# Fitting a helical minibinder to a GbsR/MarR family regulator

A surface that mixes aromatic and aliphatic side chains with amides and charges poses a double problem: a partner must cover the nonpolar groups while leaving the polar ones paired or in water. The GbsR/MarR family transcriptional regulator from Streptomyces cyaneofuscatus presented such a surface to a 69-residue minibinder.

Target sequence: MGSLMERWGLPQATGRLFGYLLLRNKPVDLDTMTRELGRAKSGLSVAARQLEAWTLARRSTRPGSRRIDYETVGDLQHLLLVNNAHMRKFTETLSSGIPVAHGEARDRLASLADLFSGFVEQTEALVADWEARRTTS

Starting binder: ESLLDRFIDLLEKLAKKEPEFKPYLEQARKIKEEIKDEKEKKLMSNMLFMQMVKSVENNPKMFSALLTV

Co-folded model of the target and the binder:
């Protein structure tokens, strides 16, 4: 098995923290993360350091504060769009089988393609919402 | 029925065929149960879905299971 799965695989807890930080779009300390995510502070600390090591998050401090804040770095829109283009291509491959399939096999392919297309569209909607917020600020 | 609910249903069938899908099923259930904010839930669901698809592309057993579910 190639190592491509490791290249793309974030630990699930780390991926959840990444999504949380993206949606908050502001620095957040570990105590706040613990309360809002309902997860142990030690696990969130590990996840935050993993994001920092991968340059997906950065840490900062406020003047006069000993608390460490975390926030995402990089262009979320670009990351989502690149991965979404890949997903769209995979979905098109599934859809190409529908015209030549029959019965239950066709129904399964159609259902899969519909589900996958739904996720592609949901990502585009999230990006569009984020862009709309930037233009109005 | 939400996209996450449909994804969980698919993962339940897939995990019976191929154990490599079990971690994705577990995480999808956690997303549904633990995340209350709808935008956060959608984002995390998308991230998990993307990870799963990349795994499928690089794992012939997972790909076969997906096409035969």
């Amino acid at each position: 098995m190639g190592s491509l799965m490791e290249r793309w695989g974030l630990p699930q807890a780390t991926g959840r923290l990444f999504g949380y930080l993206l949606l908050r779009n502001k620095p957040v300390d570990l105590d706040t993360m613990t309360r809002e995510l309902g997860r142990a502070k030690s696990g969130l600390s590990v996840a935050a350091r993993q994001l920092e090591a991968w340059t997906l998050a950065r840490r900062s401090t406020r003047p006069g504060s000993r608390r460490i804040d975390y926030e995402t770095v990089g262009d979320l829109q670009h990351l989502l769009l690149v991965n979404n283009a890949h997903m769209r291509k995979f979905t098109e491959t599934l859809s190409s089988g529908i015209p030549v399939a029959h019965g239950e096999a066709r129904d399964r392919l159609a259902s899969l393609a519909d589900l996958f297309s739904g996720f592609v569209e949901q990502t585009e909607a999230l990006v569009a919402d984020w862009e709309a917020r930037r233009t109005t600020s | 029925e939400s996209l996450l609910d449909r994804f969980i249903d698919l993962l339940e069938k897939l995990a019976k065929k191929e154990p490599e899908f079990k971690p994705y099923l577990e995480q999808a259930r956690k997303i549904k149960e633990e995340i209350k904010d709808e935008k956060e839930k959608k984002l995390m669901s998308n991230m998990l879905f993307m990870q799963m698809v990349k795994s499928v592309e690089n794992n012939p057993k997972m790909f076969s299971a997906l096409l035969t579910v």

All structures and binding outcomes here were computed, and none was checked by experiment. Each round made changes to the parent sequence, meaning the best binder up to that point.

## Polar contacts and outlying positions

Round 1 made Q51->E + E57->Q in binder helix 3. Q51 had grazed target L10, while E57 had hydrogen-bonded to target H86 and rested against target H86 and F90. Computed binding held level, and the parent sequence stayed. E51 brushed target W8, and Q57 kept only target F90, suggesting that the histidine bond was dispensable here.

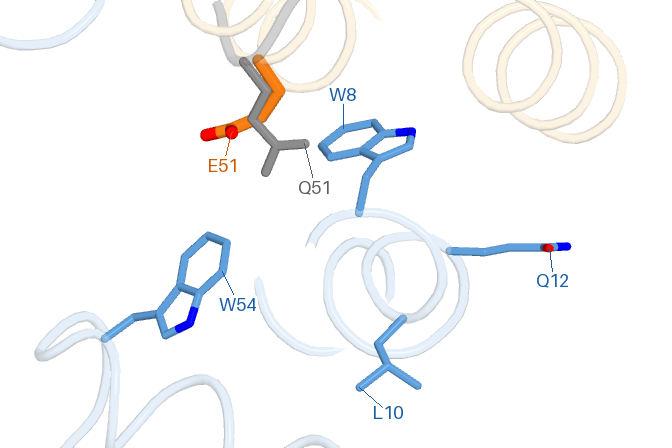
Q51->E beside target W8, L10, Q12 and W54, with the old side chain gray, the new one orange and target residues blue. In every panel, a dashed line is a polar contact in that particular model; the description keeps to bonds found in a majority of the models.

Round 2 combined R6->I + E40->P + E57->Q. R6, in helix 1, had formed a salt bridge with target D114 and leaned on target L115; E40, in helix 3, had met target Y20 and L23; E57 had engaged target H86 and F90. The set was predicted to diminish binding. The salt bridge and histidine bond disappeared, and P40 only skimmed target G15. Lost charge pairing or proline's restricted backbone may have been responsible.

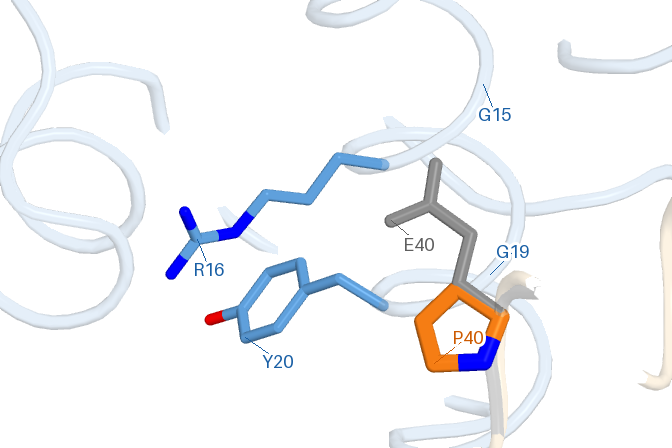
E40->P near target G15, R16, G19 and Y20, with the old binder overlaid on the new pose.

In round 3, R6->L + I35->D replaced the same arginine and a loop residue that had grazed target R16. Computed binding went down. L6 retained target L115 but could not pair with target D114, D35 found no lasting partner, and the binder shifted, losing contacts with target G15 and F18.

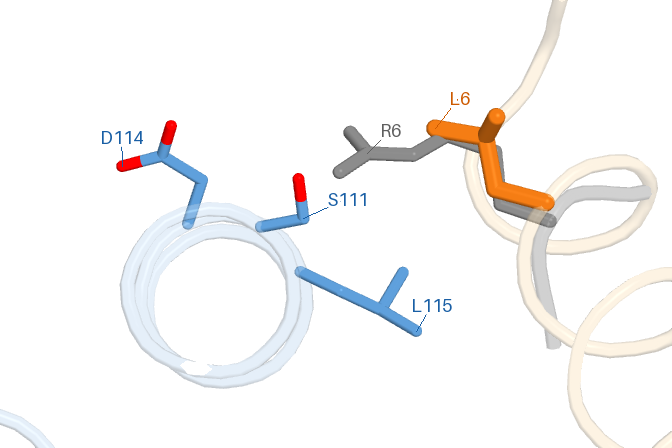
R6->L beside target S111, D114 and L115.

Round 4 tried E34->Q in helix 2, where E34 had made a backbone hydrogen bond to target R16. Predicted binding was essentially unchanged. The pose moved and Q34 had no stable contact, so that bond probably contributed little.

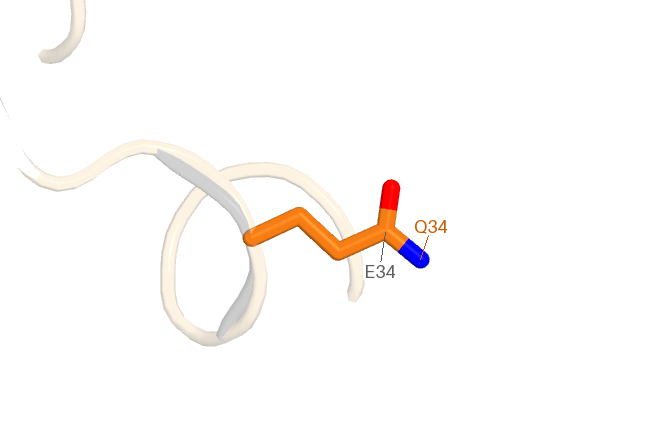
E34->Q, with the old binder overlaid on the new pose and no target residue near enough to draw.

Round 5 made S64->A at a helix 4 position with no regular target partner. Computed binding again stayed level, leaving the starting binder as the parent sequence. A64 was equally unengaged, and a shift in pose removed contacts with target F18 and L22 at no apparent cost.

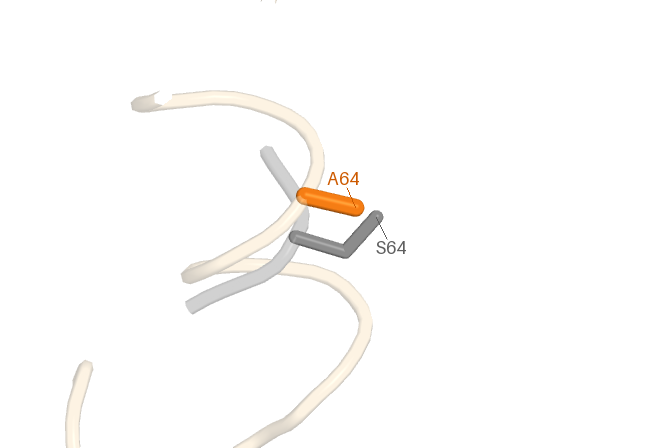
S64->A, with no target residue within drawing distance.

## Helices 1 and 3 against the target's aromatic surface

Round 6 introduced K42->Q + K54->F in helix 3. K42 had lain against target Q122 with a backbone hydrogen bond, and K54 had hydrogen-bonded to target N83. The pair was predicted to boost binding and was carried forward. Q42 contacted target Q122 and L126, while F54 covered target N83 and H86. Binder K39 lost both its salt bridge to target D129 and its proximity to the like-charged target R133. Broader packing with fewer charges to desolvate may have helped, although neither change was tested alone.

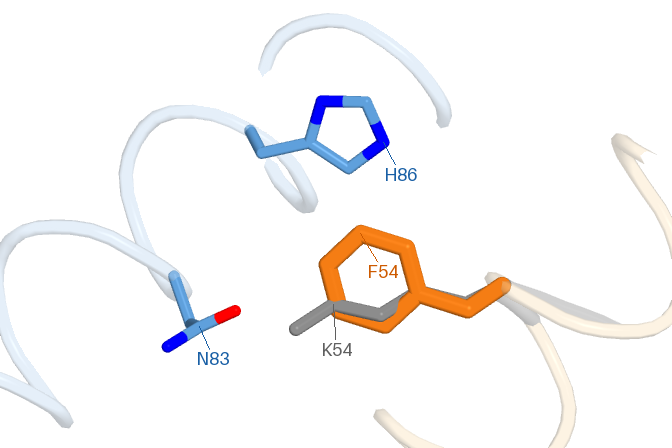
K54->F beside target N83 and H86, with the old binder overlaid on the new pose.

Round 7 brought L3->E + K39->D + L67->P. L3 had nestled against target G118, F119 and Q122; K39 had lightly touched target L126 and D129, and L67 target L94 and R108. Computed binding fell sharply. In a shifted pose, E3 lay against target L115, F119 and Q122, D39 approached the negative target D129, and binder N46 lost its bond to target Q122. Poorly placed carboxylates plausibly outweighed the gains, which included a backbone hydrogen bond between P67 and target R108.

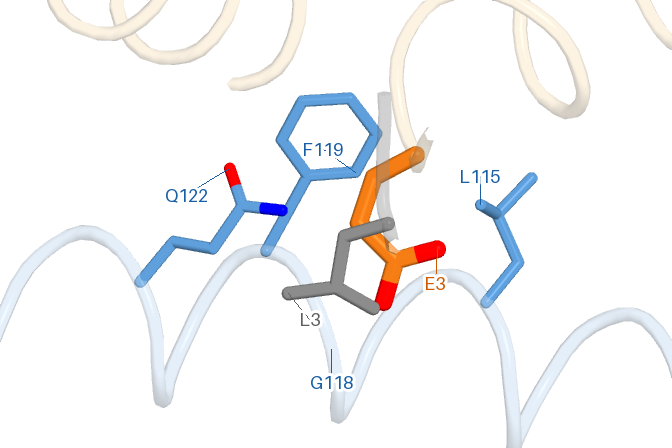
L3->E among target L115, G118, F119 and Q122.

Round 8 replaced the same two leucines, one well packed and one loosely engaged, through L3->N + L67->Y. This was predicted to diminish binding. N3 nevertheless hydrogen-bonded to target Q122 and the backbone of target G118, and Y67 settled on target L94. The new bonds may not have repaid the cost of taking an amide out of water, though the tyrosine could also have been at fault.

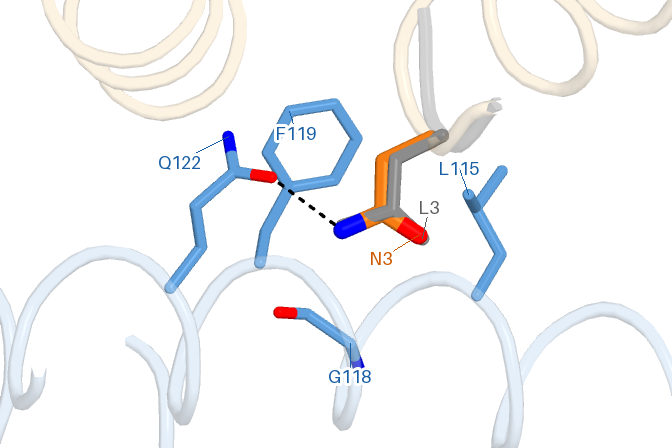
L3->N among target L115, G118, F119 and Q122, with the old binder overlaid on the new pose.

In round 9, R6->Y + S45->L altered the partner of target D114 and a helix 3 serine that had just reached target F119. Computed binding went down steeply. Y6 kept only target L115, L45 pressed on target F119, and the binder moved, breaking the bond from its N46 to target Q122. Extra bulk at position 45 may have compounded the loss of arginine's salt bridge.

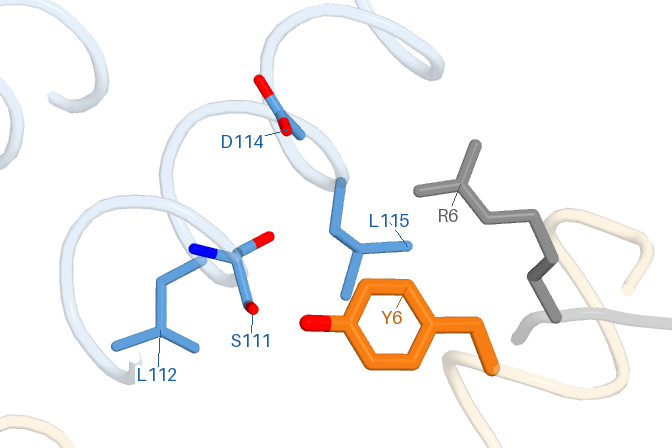
R6->Y beside target S111, L112, D114 and L115.

Round 10 made the single change F49->A, removing a helix 3 ring that had contacted target M87, F116 and F119. Computed binding went up, and A49 entered the parent sequence. Alanine kept only target F119, but binder M52 now reached target F116 and binder K39 regained its salt bridge to target D129. The ring had perhaps crowded the interface, so that a smaller residue let its neighbors settle.

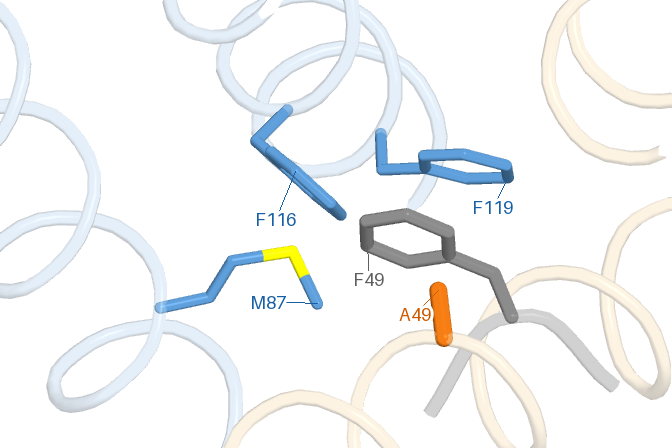
F49->A facing target M87, F116 and F119.

Round 11 tested E40->D + L48->I. By then E40 had formed a salt bridge with target R7, whereas L48 had no persistent partner. Predicted binding scarcely moved, and the pair was not kept. Neither new residue held a target contact, implying that this salt bridge was worth little.

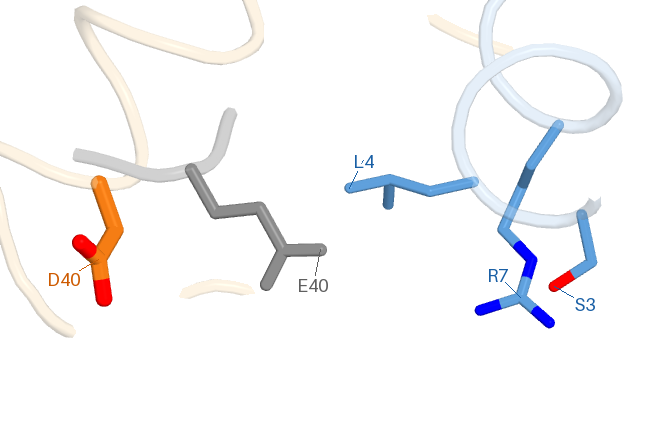
E40->D near target S3, L4 and R7.

Round 12 applied L10->F + S45->V, where L10 had rested on target L112 and S45 had brushed target F119. The changes were predicted to diminish binding. F10 still met target L112, and V45 sat more firmly on target F119. These contacts did not explain the decline, although crowding or valine's low helix propensity might.

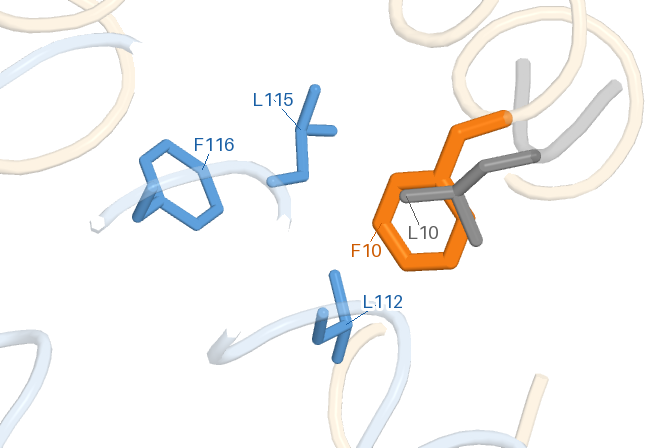
L10->F beside target L112, L115 and F116.

## The length of helix 3 and its flanks

Round 13 joined K30->R + N46->T + E57->T. K30, in helix 2, had lacked a steady partner; N46 had touched target F119 and hydrogen-bonded to target Q122 and T123; E57 had engaged target H86 and F90. Computed binding rose, and all three changes were retained. R30 grazed target G9, T46 bonded to target Q122 while lying against target T123, and T57 preserved glutamate's contacts. Binder L10, M50 and V53 gained target F116, L80 and M87, respectively. The compact threonines may have allowed a closer fit, but no single change could be credited.

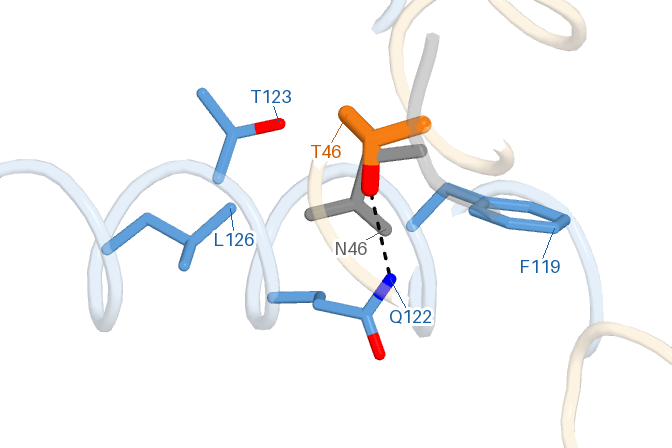
N46->T among target F119, Q122, T123 and L126.

Round 14 made E40->W + M50->I + V53->M. E40 had paired with target R7, M50 had reached target L80, N83, N84, M87 and T123, and V53 had met target M87, F90 and F116. A large drop in computed binding followed. W40 found target M5, W8 and F18, but I50 kept only target N83 and M87, and M53 exchanged target F116 for target H86. The pose shifted, binder F7 and L10 also lost target F116, and binder T57 lost its histidine bond. New packing at the edge apparently could not offset a disturbed center.

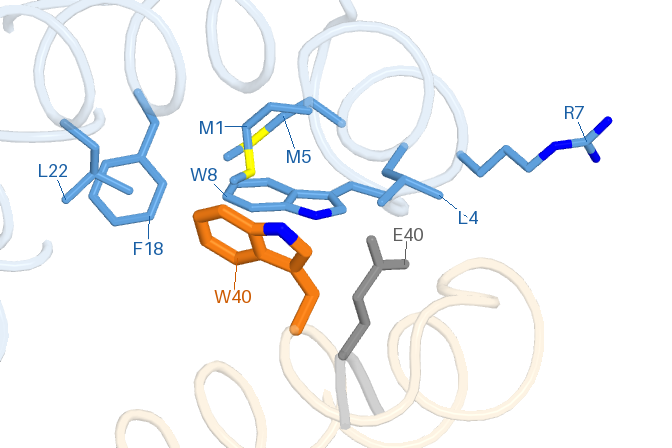
E40->W near target M5, R7, W8 and F18.

Round 15 changed that widely connected methionine alone, as M50->Q. Computed binding remained comparable, and methionine stayed. Q50 contacted target N83 and M87 and hydrogen-bonded to the backbone of target L80, suggesting that a flexible polar chain could serve if it found a partner.

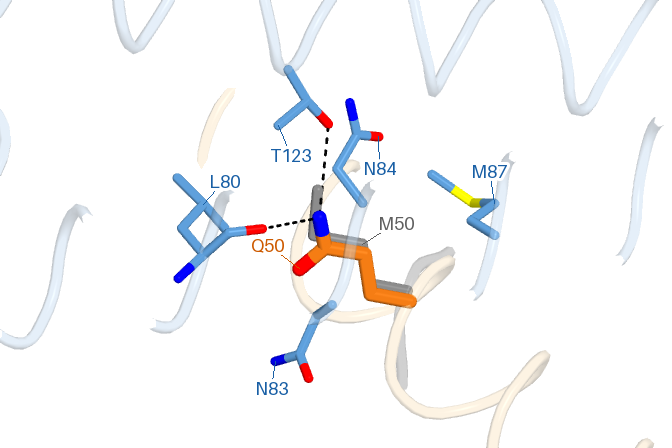
M50->Q among target L80, N83, N84, M87 and T123.

In round 16, Q27->R altered a helix 2 residue with no sustained target contact. The prediction was much the same, and the parent sequence stood. R27 likewise found nothing to hold.

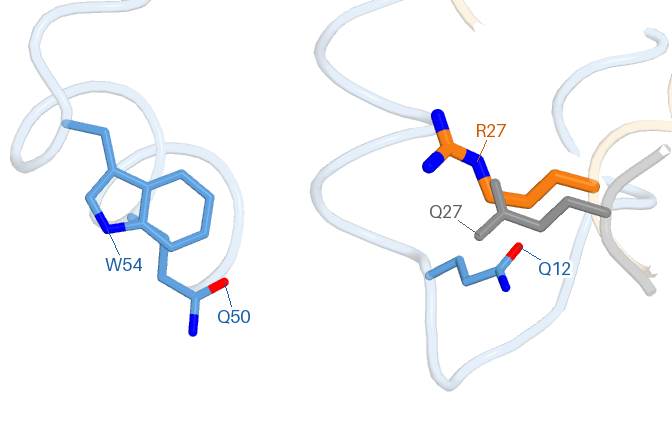
Q27->R with target Q12, Q50 and W54.

Round 17 tried E34->Y, at a position that by now had no regular partner. It left predicted binding about where it was and was not adopted. The ring only skimmed target Q12 and R16, probably too lightly to matter.

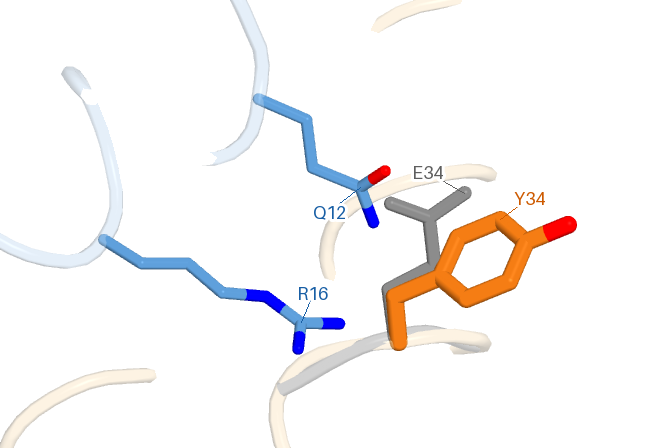
E34->Y near target Q12 and R16, with the old binder overlaid on the new pose.

Round 18 paired R6->W + Q51->Y. R6 had held target D114 and L115, while Q51 had grazed target Q50 and W54. Computed binding went down. W6 touched both of arginine's partners without forming a salt bridge, and Y51 made no lasting contact. Ring packing seemed a poor substitute for complementary charge.

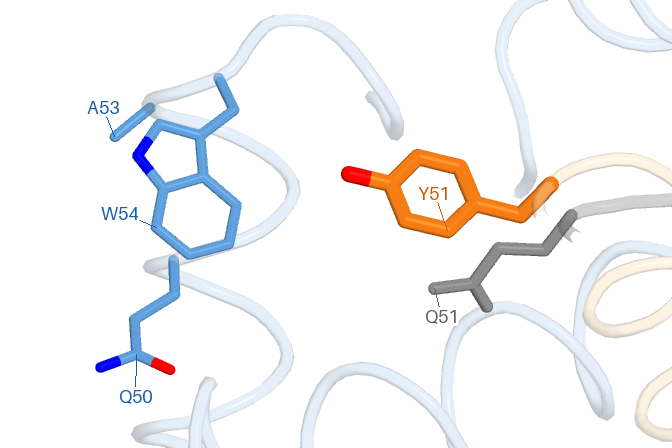
Q51->Y near target Q50, A53 and W54.

## The interface as a whole

The best design came from round 13. It carried K30->R + K42->Q + N46->T + F49->A + K54->F + E57->T, had a confidently modelled interface, and was predicted to bind far better than the start.

Final binder: ESLLDRFIDLLEKLAKKEPEFKPYLEQARRIKEEIKDEKEKQLMSTMLAMQMVFSVTNNPKMFSALLTV

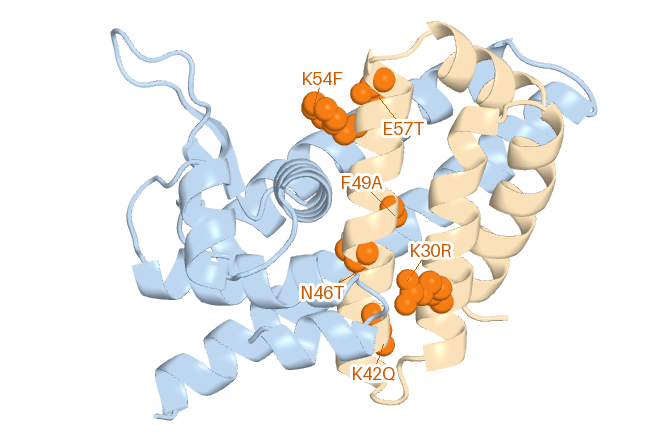
The final complex, with the target pale blue, the binder pale orange and side chains that differ from the start as orange spheres.

The predictions favored nonpolar cover for target M87, F90, L112, F116 and F119, supplied by binder L3, F7, L10, M52, V53, V56, F63 and L66, with binder L43 and M44 against target W8. Along helix 3, they favored small alanine at 49 and accepted methionine or glutamine at 50. Glutamine at 42 with phenylalanine at 54 was favored as a pair, as was the set that placed hydrogen-bonding threonines at 46 and 57 against target Q122 and H86.

They also favored keeping binder R6 opposite target D114: every round that replaced it lowered computed binding, though always alongside other changes. With the same caveat, they argued against polar residues at binder position 3, larger ones at 10, 45 or 53, and an acid at 39 near target D129. Additional contacts alone did not reliably improve predicted binding.